# Mutating a minibinder against a Porphyromonas protein

The target is the Type I restriction enzyme R protein N-terminal domain-containing protein from Porphyromonas.

Target sequence: MKQGEGSDNTTGRGTIFDPLRQKYVALTPEERVRQVFVKFLMERMEYPMGLMANEYAIKVGRLEKRCDTVVFDRHLTPLMVIEYKAPHIALTQAVIDQVFRYNSVLRVPYIVITNGTQIGVFRVGYDGAPTEQLPHLPTYPSLLAL

Starting minibinder: MKFKDASEKFLLFGLEFLEEYYEDFTKEDLKDIIKRADSDFESVKDKIENQELYKEVKRRWEKLRKKILS

Computed backbone of the complex, before any changes:
């Protein structure tokens, strides 16, 4: 039975088109946060579609870690990882710590965590340097200038 | 890593995102978003240094909140 969706982009119990993956994917509350946030990045923050990937695996030596969204610099090096939570999940310290532990080996400069209301933006410190929480999400040009 | 869940600029950024994109969420998502946002504003009410900015951002949130619930 359909979940009361009237949108042409939904099928059955809900799918949504993902323009980065060029396919329909299961629509969950977390997936909706992702799709809206990626739309925001492209439309308002100047993040190029061709420099973002959803459900992307970053290889670190022999390890492979799948990330919710990866943003690349112009040399196709991972610059930022974005992790999503459904709107009902608070971004507590425990949640933030878990995201950092999962992603620390990737050594990306930036981690973003969002549930659609809260948007945590972090410049990650490595090798003893402190991690800093930024007051806002940088635009893509600003991110490259940092 | 300590997450600082409240500065006036952090609340402003989240509000600006929602003001433009709230219609892309389902009504069920928006119920959770409203609950979370209401909690966030209350939790930082007395902690934000720039109280004039906080009051303006809170006022804009209340306006959006009413629009969503209408």
């Amino acid at each position: 039975m359909k979940q009361g969706e009237g949108s042409d982009n939904t099928t059955g119990r809900g799918t949504i088109f993902d323009p980065l993956r060029q396919k329909y994917v299961a629509l969950t509350p977390e997936e909706r946060v992702r799709q809206v946030f990626v739309k925001f990045l492209m439309e308002r923050m100047e993040y190029p579609m061709g420099l973002m990937a959803n459900e992307y695996a970053i290889k670190v030596g022999r390890l492979e870690k799948r990330c919710d969204t990866v943003v690349f610099d112009r040399h196709l090096t991972p610059l930022m990882v974005i992790e999503y939570k459904a709107p009902h999940i608070a971004l507590t310290q425990a949640v933030i710590d878990q995201v950092f532990r999962y992603n620390s080996v990737l050594r990306v400069p930036y981690i973003v965590i969002t549930n659609g209301t809260q948007i945590g933006v972090f410049r990650v410190g490595y090798d003893g340097a402190p991690t800093e929480q930024l007051p806002h999400l940088p635009t893509y040009p600003s991110l490259l200038a940092l | 890593m300590k997450f600082k869940d409240a500065s006036e600029k952090f609340l402003l950024f989240g509000l600006e995102f929602l003001e433009e994109y709230y219609e892309d969420f389902t009504k069920e998502d928006l119920k959770d978003i409203i609950k979370r946002a209401d909690s966030d504003f209350e939790s930082v009410k007395d902690k934000i240094e720039n109280q004039e900015l906080y009051k303006e951002v809170k006022r804009r949130w209340e306006k959006l909140r009413k629009k969503i619930l209408s």

Every structure and binding outcome below comes from computational prediction rather than experiment.

## Round 1: Position 18

What happens if we mutate binder leucine 18 to glutamate? The leucine sits in helix 1 and rests against target Thr117.

Result: The mutation is predicted to weaken binding, so the starting design remains our reference, the best design so far. The variant cannot be placed on the target with confidence. One possible reason is the cost of partly burying a charge where a hydrophobic side chain used to sit.

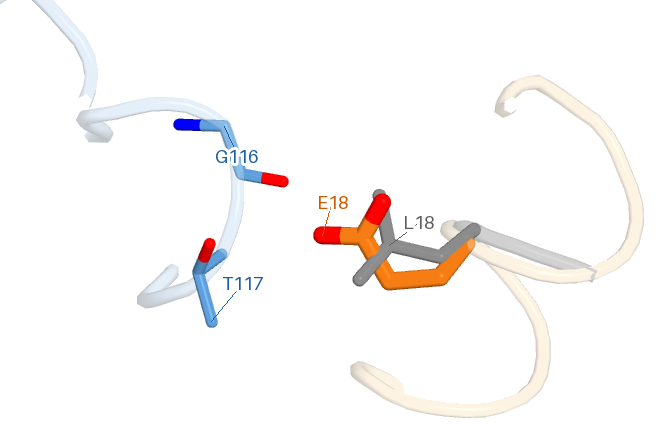
Leucine 18 (gray) to glutamate (orange), overlaid on the reference pose beside target Gly116 and Thr117 (blue). Here and below, any dashes link polar atoms that lie close in one sampled model; the text counts only contacts that most of the models share.

## Round 2: Position 36

How does the binder respond to changing arginine 36 to isoleucine? This helix 2 arginine leans on Ala90 in a target loop.

Result: The mutation is predicted to boost binding greatly, and it joins the reference. Ile36 contacts target His88, Ala90, Thr117 and Gln118. Binder Asp40 gains a hydrogen bond to target Gln118, while binder Ile33 eases away from target Pro87. A compact, branched hydrophobic side chain appears to fit between these two target loops better than a long, charged one.

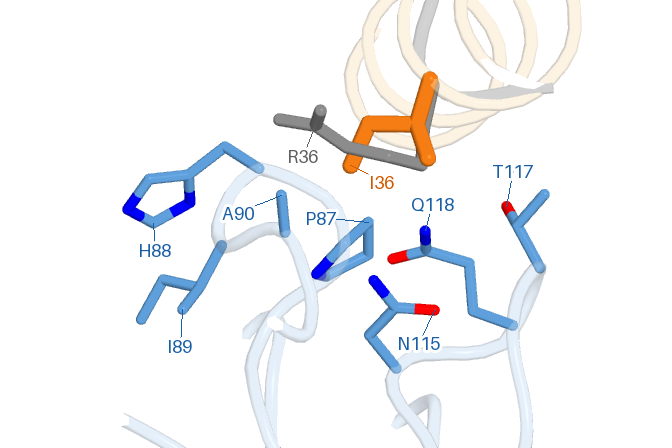
Arginine 36 to isoleucine, with target His88, Ala90, Thr117 and Gln118.

## Round 3: Positions 21, 24 and 36

What about tyrosine 21 to asparagine, aspartate 24 to glutamine and isoleucine 36 to leucine? In binder helix 1, Tyr21 lies against target Val36, Lys39 and Phe40 and hydrogen-bonds to Glu43. Binder Asp24 touches target Val36, with a salt bridge to Lys39 and a backbone hydrogen bond to Arg32. Ile36 spans the two target loops.

Result: This variant is predicted to bind far worse and is set aside. Asn21 and Gln24 keep only target Val36, and Leu36 keeps only target Ala90. Lost polar bonds and thinner packing probably both contribute.

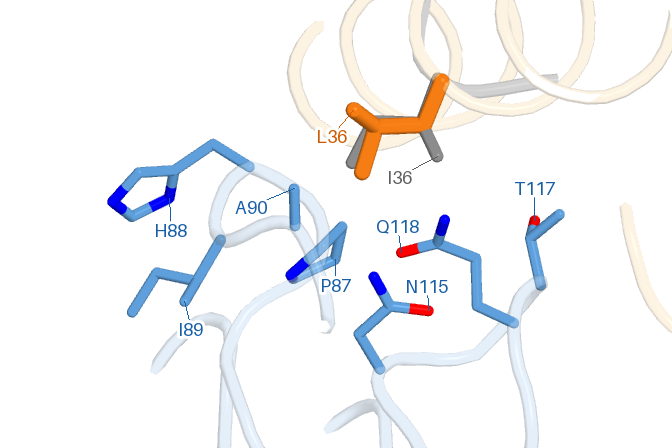
Isoleucine 36 to leucine, with target His88, Ala90, Thr117 and Gln118.

## Round 4: Positions 25, 32 and 36

What follows from phenylalanine 25 to lysine, aspartate 32 to glutamate and isoleucine 36 to arginine? Phe25, in a binder loop, covers target Arg32, Val33 and Val36. In binder helix 2, Asp32 meets target Pro87 and His88, one turn from Ile36.

Result: The combination is expected to hurt badly, and the reference stands. The binder adopts a different pose. Lys25 lies near target Arg32, where like charges probably repel, and Glu32 has no lasting contact. Arg36 hydrogen-bonds to target Thr117 and the Pro87 backbone, apparently too little to compensate.

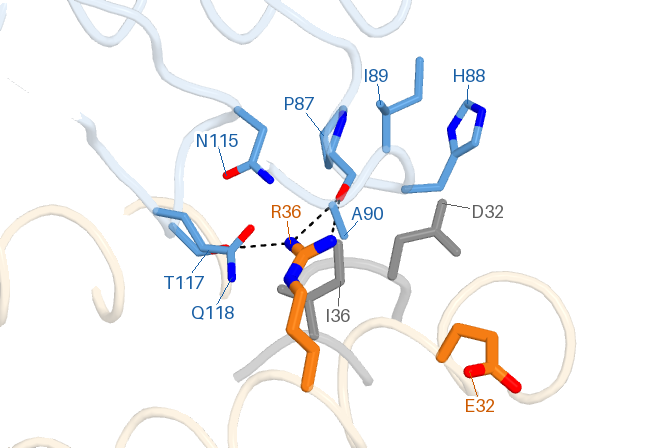
Isoleucine 36 to arginine and aspartate 32 to glutamate, with target Pro87, His88, Ala90 and Thr117.

## Round 5: Positions 10 and 20

What do phenylalanine 10 to serine and glutamate 20 to glycine do in binder helix 1? Phe10 touches target Ile119, and Glu20 forms a salt bridge with target Arg44.

Result: The pair is predicted to strengthen binding, and both mutations carry forward. Ser10 only grazes target Pro135, and Gly20 has no stable partner. Elsewhere, binder Met1 picks up target Phe100, and binder Phe13 picks up target Met45. Removing bulk may let the helix settle differently, though contacts at the mutated positions do not explain the gain.

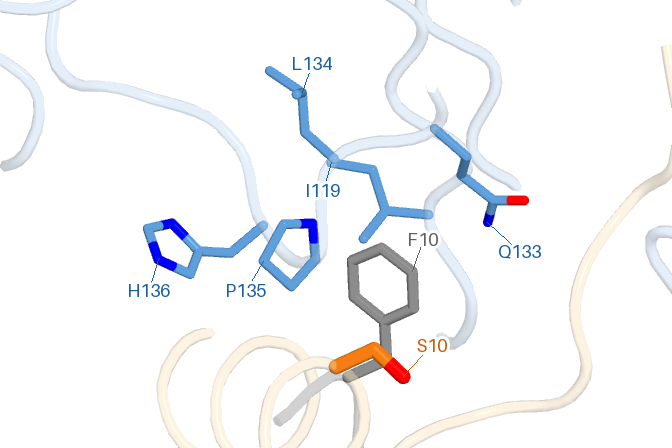
Phenylalanine 10 to serine, with target Ile119 and Pro135.

## Round 6: Positions 29 and 33

How do aspartate 29 to leucine and isoleucine 33 to glutamate fare in binder helix 2? Asp29 forms a salt bridge with target Arg32 and touches Pro87. Ile33 just brushes target Pro87 and Thr117.

Result: Together they are predicted to be strongly deleterious, and neither is kept. No reliable pose emerges, so any explanation is tentative. The binder gives up a charge that complements target Arg32 and adds one near a nonpolar proline ring, and either could be costly.

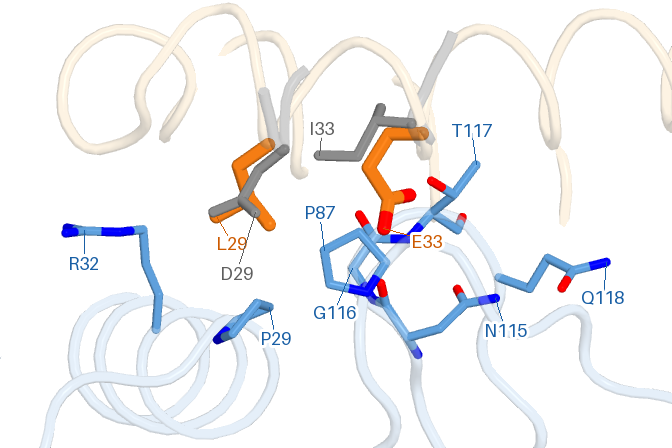
Aspartate 29 to leucine and isoleucine 33 to glutamate, overlaid on the reference pose with target Arg32, Pro87 and Thr117.

## Round 7: Positions 10 and 18

What if we change serine 10 to tryptophan and leucine 18 to serine? Both binder residues make only glancing contact in the reference, with target Pro135 and Gly116 respectively.

Result: The pair is predicted to diminish binding and is dropped. Trp10 reaches target Ile119, Val121, Gln133 and Pro135, but Ser18 holds no contact, and binder Phe13 loses target Met45 and His136. Bulk at position 10 may disturb Phe13, consistent with round 5. Losing Leu18 could also matter, as round 1 suggests.

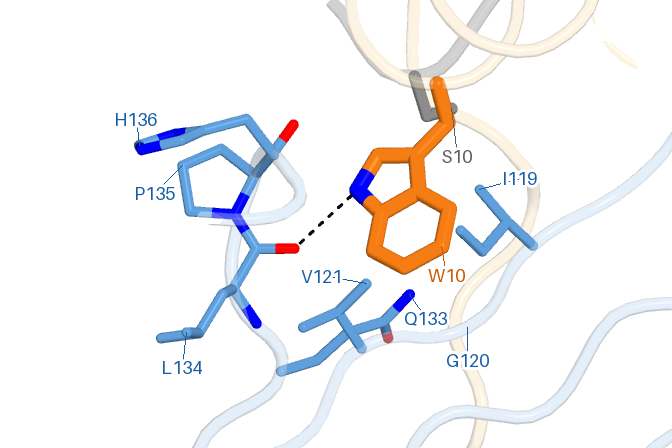
Serine 10 to tryptophan, with target Ile119, Val121, Gln133 and Pro135.

## Round 8: Positions 29, 36 and 59

What comes of aspartate 29 to glutamate, isoleucine 36 to methionine and arginine 59 to lysine? Binder Asp29 meets target Arg32 and Pro87, Ile36 sits between the target loops, and Arg59, in binder helix 3, has no regular target contact.

Result: The trio is expected to hurt, leaving the reference unchanged. Glu29 preserves the salt bridge but loses target Pro87, while Met36 touches the same residues as isoleucine. Binder Phe13 trades target Met45 and His136 for Phe37. That shift, or the cost of ordering more flexible side chains, may be responsible.

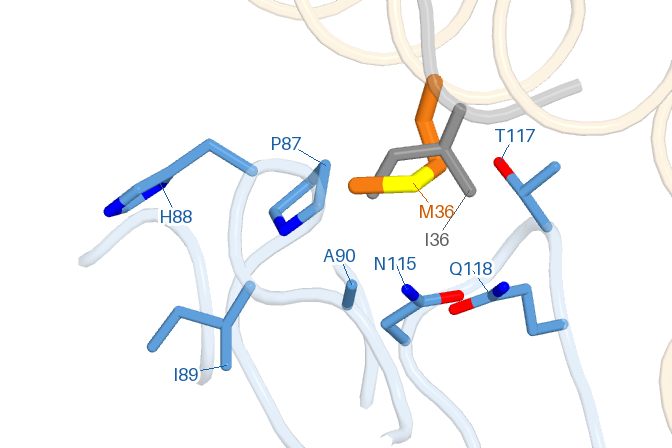
Isoleucine 36 to methionine, with target His88, Ala90, Thr117 and Gln118.

## Round 9: Positions 29 and 36

What about aspartate 29 to tryptophan with isoleucine 36 to valine? These replace the binder's charged partner for target Arg32 and its link between target His88, Ala90, Thr117 and Gln118.

Result: The variant is predicted to bind much worse and is discarded. Trp29 spreads over target Leu27, Thr28, Pro29 and Arg32 but cannot form the salt bridge. The shorter Val36 reaches only target His88. The added aromatic surface seems a poor exchange for these losses.

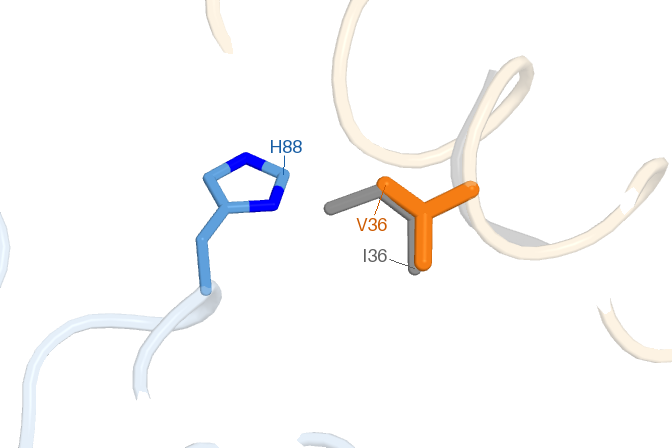
Isoleucine 36 to valine beside target His88, with the reference binder overlaid on the new pose.

## Round 10: Positions 32, 36 and 37

How does binder helix 2 take aspartate 32 to glutamate, isoleucine 36 to glutamine and alanine 37 to phenylalanine? Asp32 rests on target Pro87 and His88, Ile36 contacts both target loops, and Ala37 skims target Thr117.

Result: These mutations are predicted to weaken binding sharply, so the reference holds. Glu32 retains only target His88, Gln36 retains only target Ala90, and Phe37 adds no real packing. A polar amide probably suits the isoleucine's niche poorly, although its effect is not isolated here.

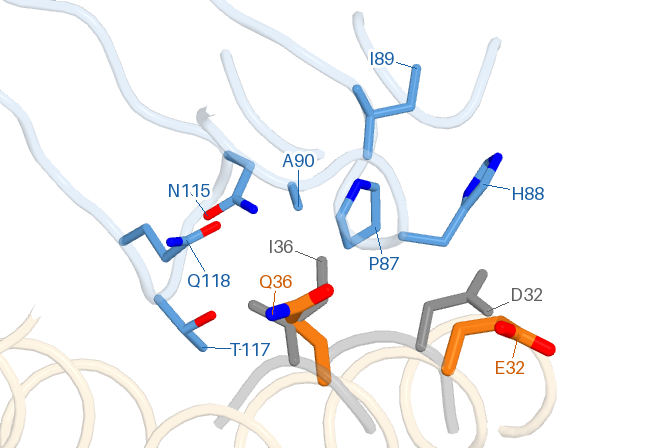
Isoleucine 36 to glutamine and aspartate 32 to glutamate, with target Pro87, His88, Ala90 and Thr117.

## Round 11: Positions 5, 14 and 48

What happens with aspartate 5 to proline, glycine 14 to methionine and isoleucine 48 to alanine? Asp5 and Ile48 lie in binder loops without persistent target contacts. Gly14, in helix 1, scarcely reaches target Thr117.

Result: The set is predicted to be beneficial, and all three enter the reference. Met14 lies along target Gly116, Thr117, Gln118 and Ile119, while Pro5 and Ala48 stay off the interface. Filling the space beside glycine is the likeliest explanation, and methionine also favors a helix, but the loop mutations may contribute.

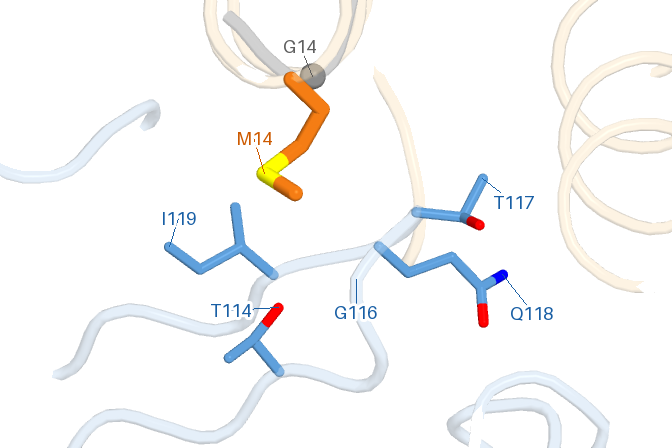
Glycine 14 to methionine, with target Gly116, Thr117, Gln118 and Ile119.

## Round 12: Position 2

What is the effect of lysine 2 to glutamine? This residue in the binder's N-terminal loop lightly touches target Gln93 and Gln133.

Result: The mutation is predicted to be neutral and is not adopted. Gln2 makes the same faint contacts, suggesting that the charge matters little here.

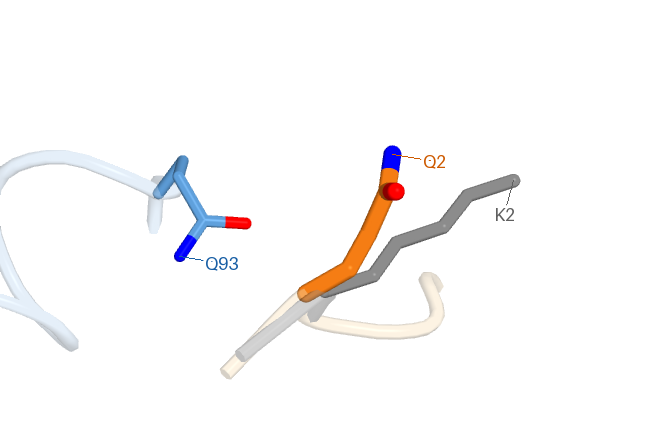
Lysine 2 to glutamine, with target Gln93.

## Round 13: Position 4

How about lysine 4 to asparagine? In the same binder loop, Lys4 lies against target Gln133 and makes a backbone hydrogen bond to it.

Result: The variant is predicted to bind about as well, and the reference stays. Asn4 loses the packing but keeps the hydrogen bond, which presumably depends little on the side chain.

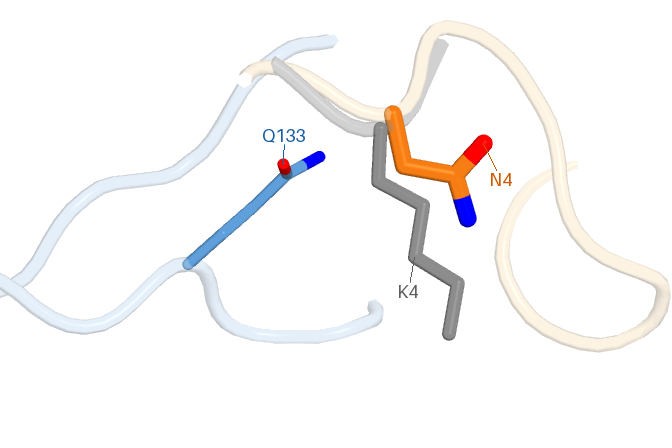
Lysine 4 to asparagine, with target Gln133.

## Round 14: Position 32

What does aspartate 32 to glutamine do? Binder Asp32 sits against target Pro87 and His88.

Result: Binding is expected to stay much the same, so aspartate remains. Gln32 touches both residues too, implying that this contact does not need a negative charge.

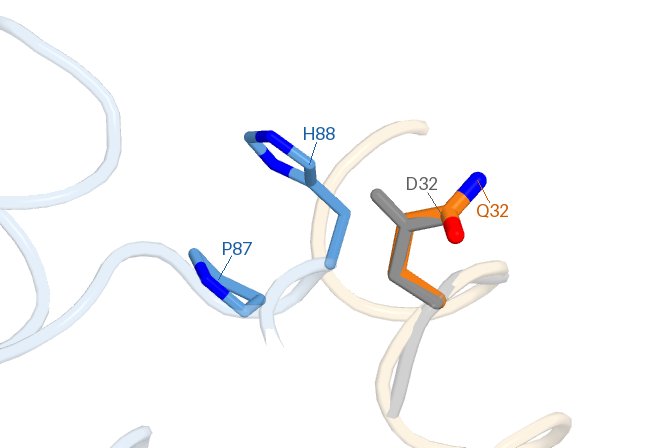
Aspartate 32 to glutamine, with target Pro87 and His88.

## Round 15: Positions 25 and 36

What if we combine phenylalanine 25 to valine with isoleucine 36 to leucine? Binder Phe25 covers target Arg32, Val33 and Val36, and binder Ile36 meets target His88, Ala90, Thr117 and Gln118.

Result: The pair is predicted to diminish binding greatly and is not kept. Val25 hardly reaches target Arg32, Leu36 misses target His88, and binder Asp24 slips off target Val36. Both replacements are hydrophobic, so size and shape probably matter at one or both sites.

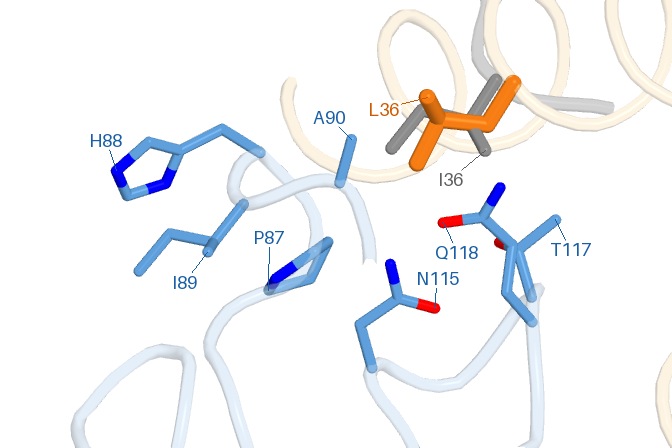
Isoleucine 36 to leucine, with target His88, Ala90, Thr117 and Gln118.

## Round 16: Position 3

How does phenylalanine 3 to leucine fare? From the binder's N-terminal loop, Phe3 nestles among target Leu91, Gln93, Ile96, Phe122 and Gln133, with a backbone hydrogen bond to Gln93.

Result: The change is predicted to be roughly neutral, and the reference keeps phenylalanine. Leu3 contacts target Thr92, Gln93 and Ile96 and preserves the hydrogen bond. A smaller hydrophobic side chain appears sufficient.

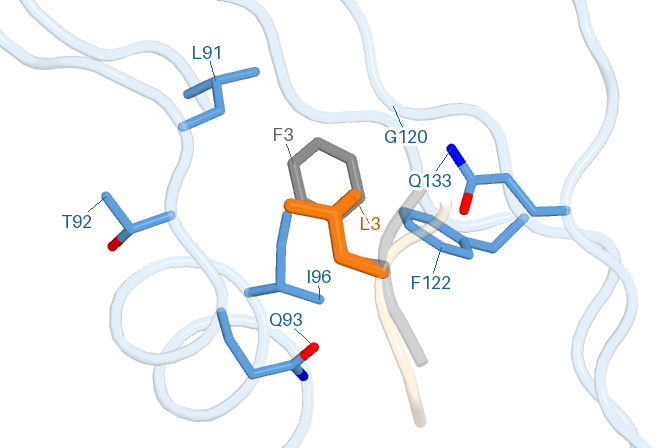
Phenylalanine 3 to leucine, with target Leu91, Thr92, Gln93, Ile96 and Phe122.

## What this target wants from a binder

The best design is the reference from round 11, predicted to bind far better than the start. It carries Pro5, Ser10, Met14, Gly20, Ile36 and Ala48.

Final sequence: MKFKPASEKSLLFMLEFLEGYYEDFTKEDLKDIIKIADSDFESVKDKAENQELYKEVKRRWEKLRKKILS

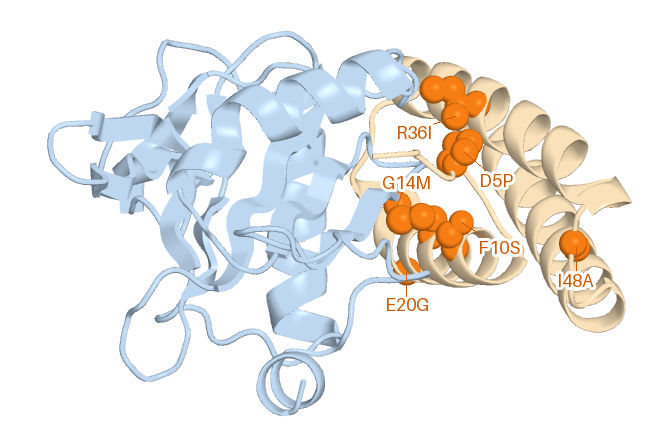
The final complex, with the target in pale blue, the binder in pale orange and side chains that differ from the start as orange spheres.

The predictions most clearly favor isoleucine at binder position 36, between target His88, Ala90, Thr117 and Gln118. It is the only mutation predicted to help when tried alone. Every variant replacing it fares worse, although each also carries other mutations.

Along the target helix, the predictions favor aromatic binder residues Tyr21 and Phe25, with acidic Asp24 and Asp29 facing target Lys39 and Arg32. They also favor methionine at binder position 14 and a small residue at 10. These preferences all come from combined mutations. Binder Met1, Phe13 and Phe17 supply further hydrophobic packing, and Asp40 hydrogen-bonds to target Gln118, though none of these is varied.

The binder's N-terminal loop makes backbone hydrogen bonds to target Gln93 and Gln133 and tolerates the substitutions tried, while binder position 32 accepts glutamine. The predictions argue against polar replacements for binder Leu18, a positive charge beside target Arg32, and trading the salt bridge to that arginine for hydrophobic bulk.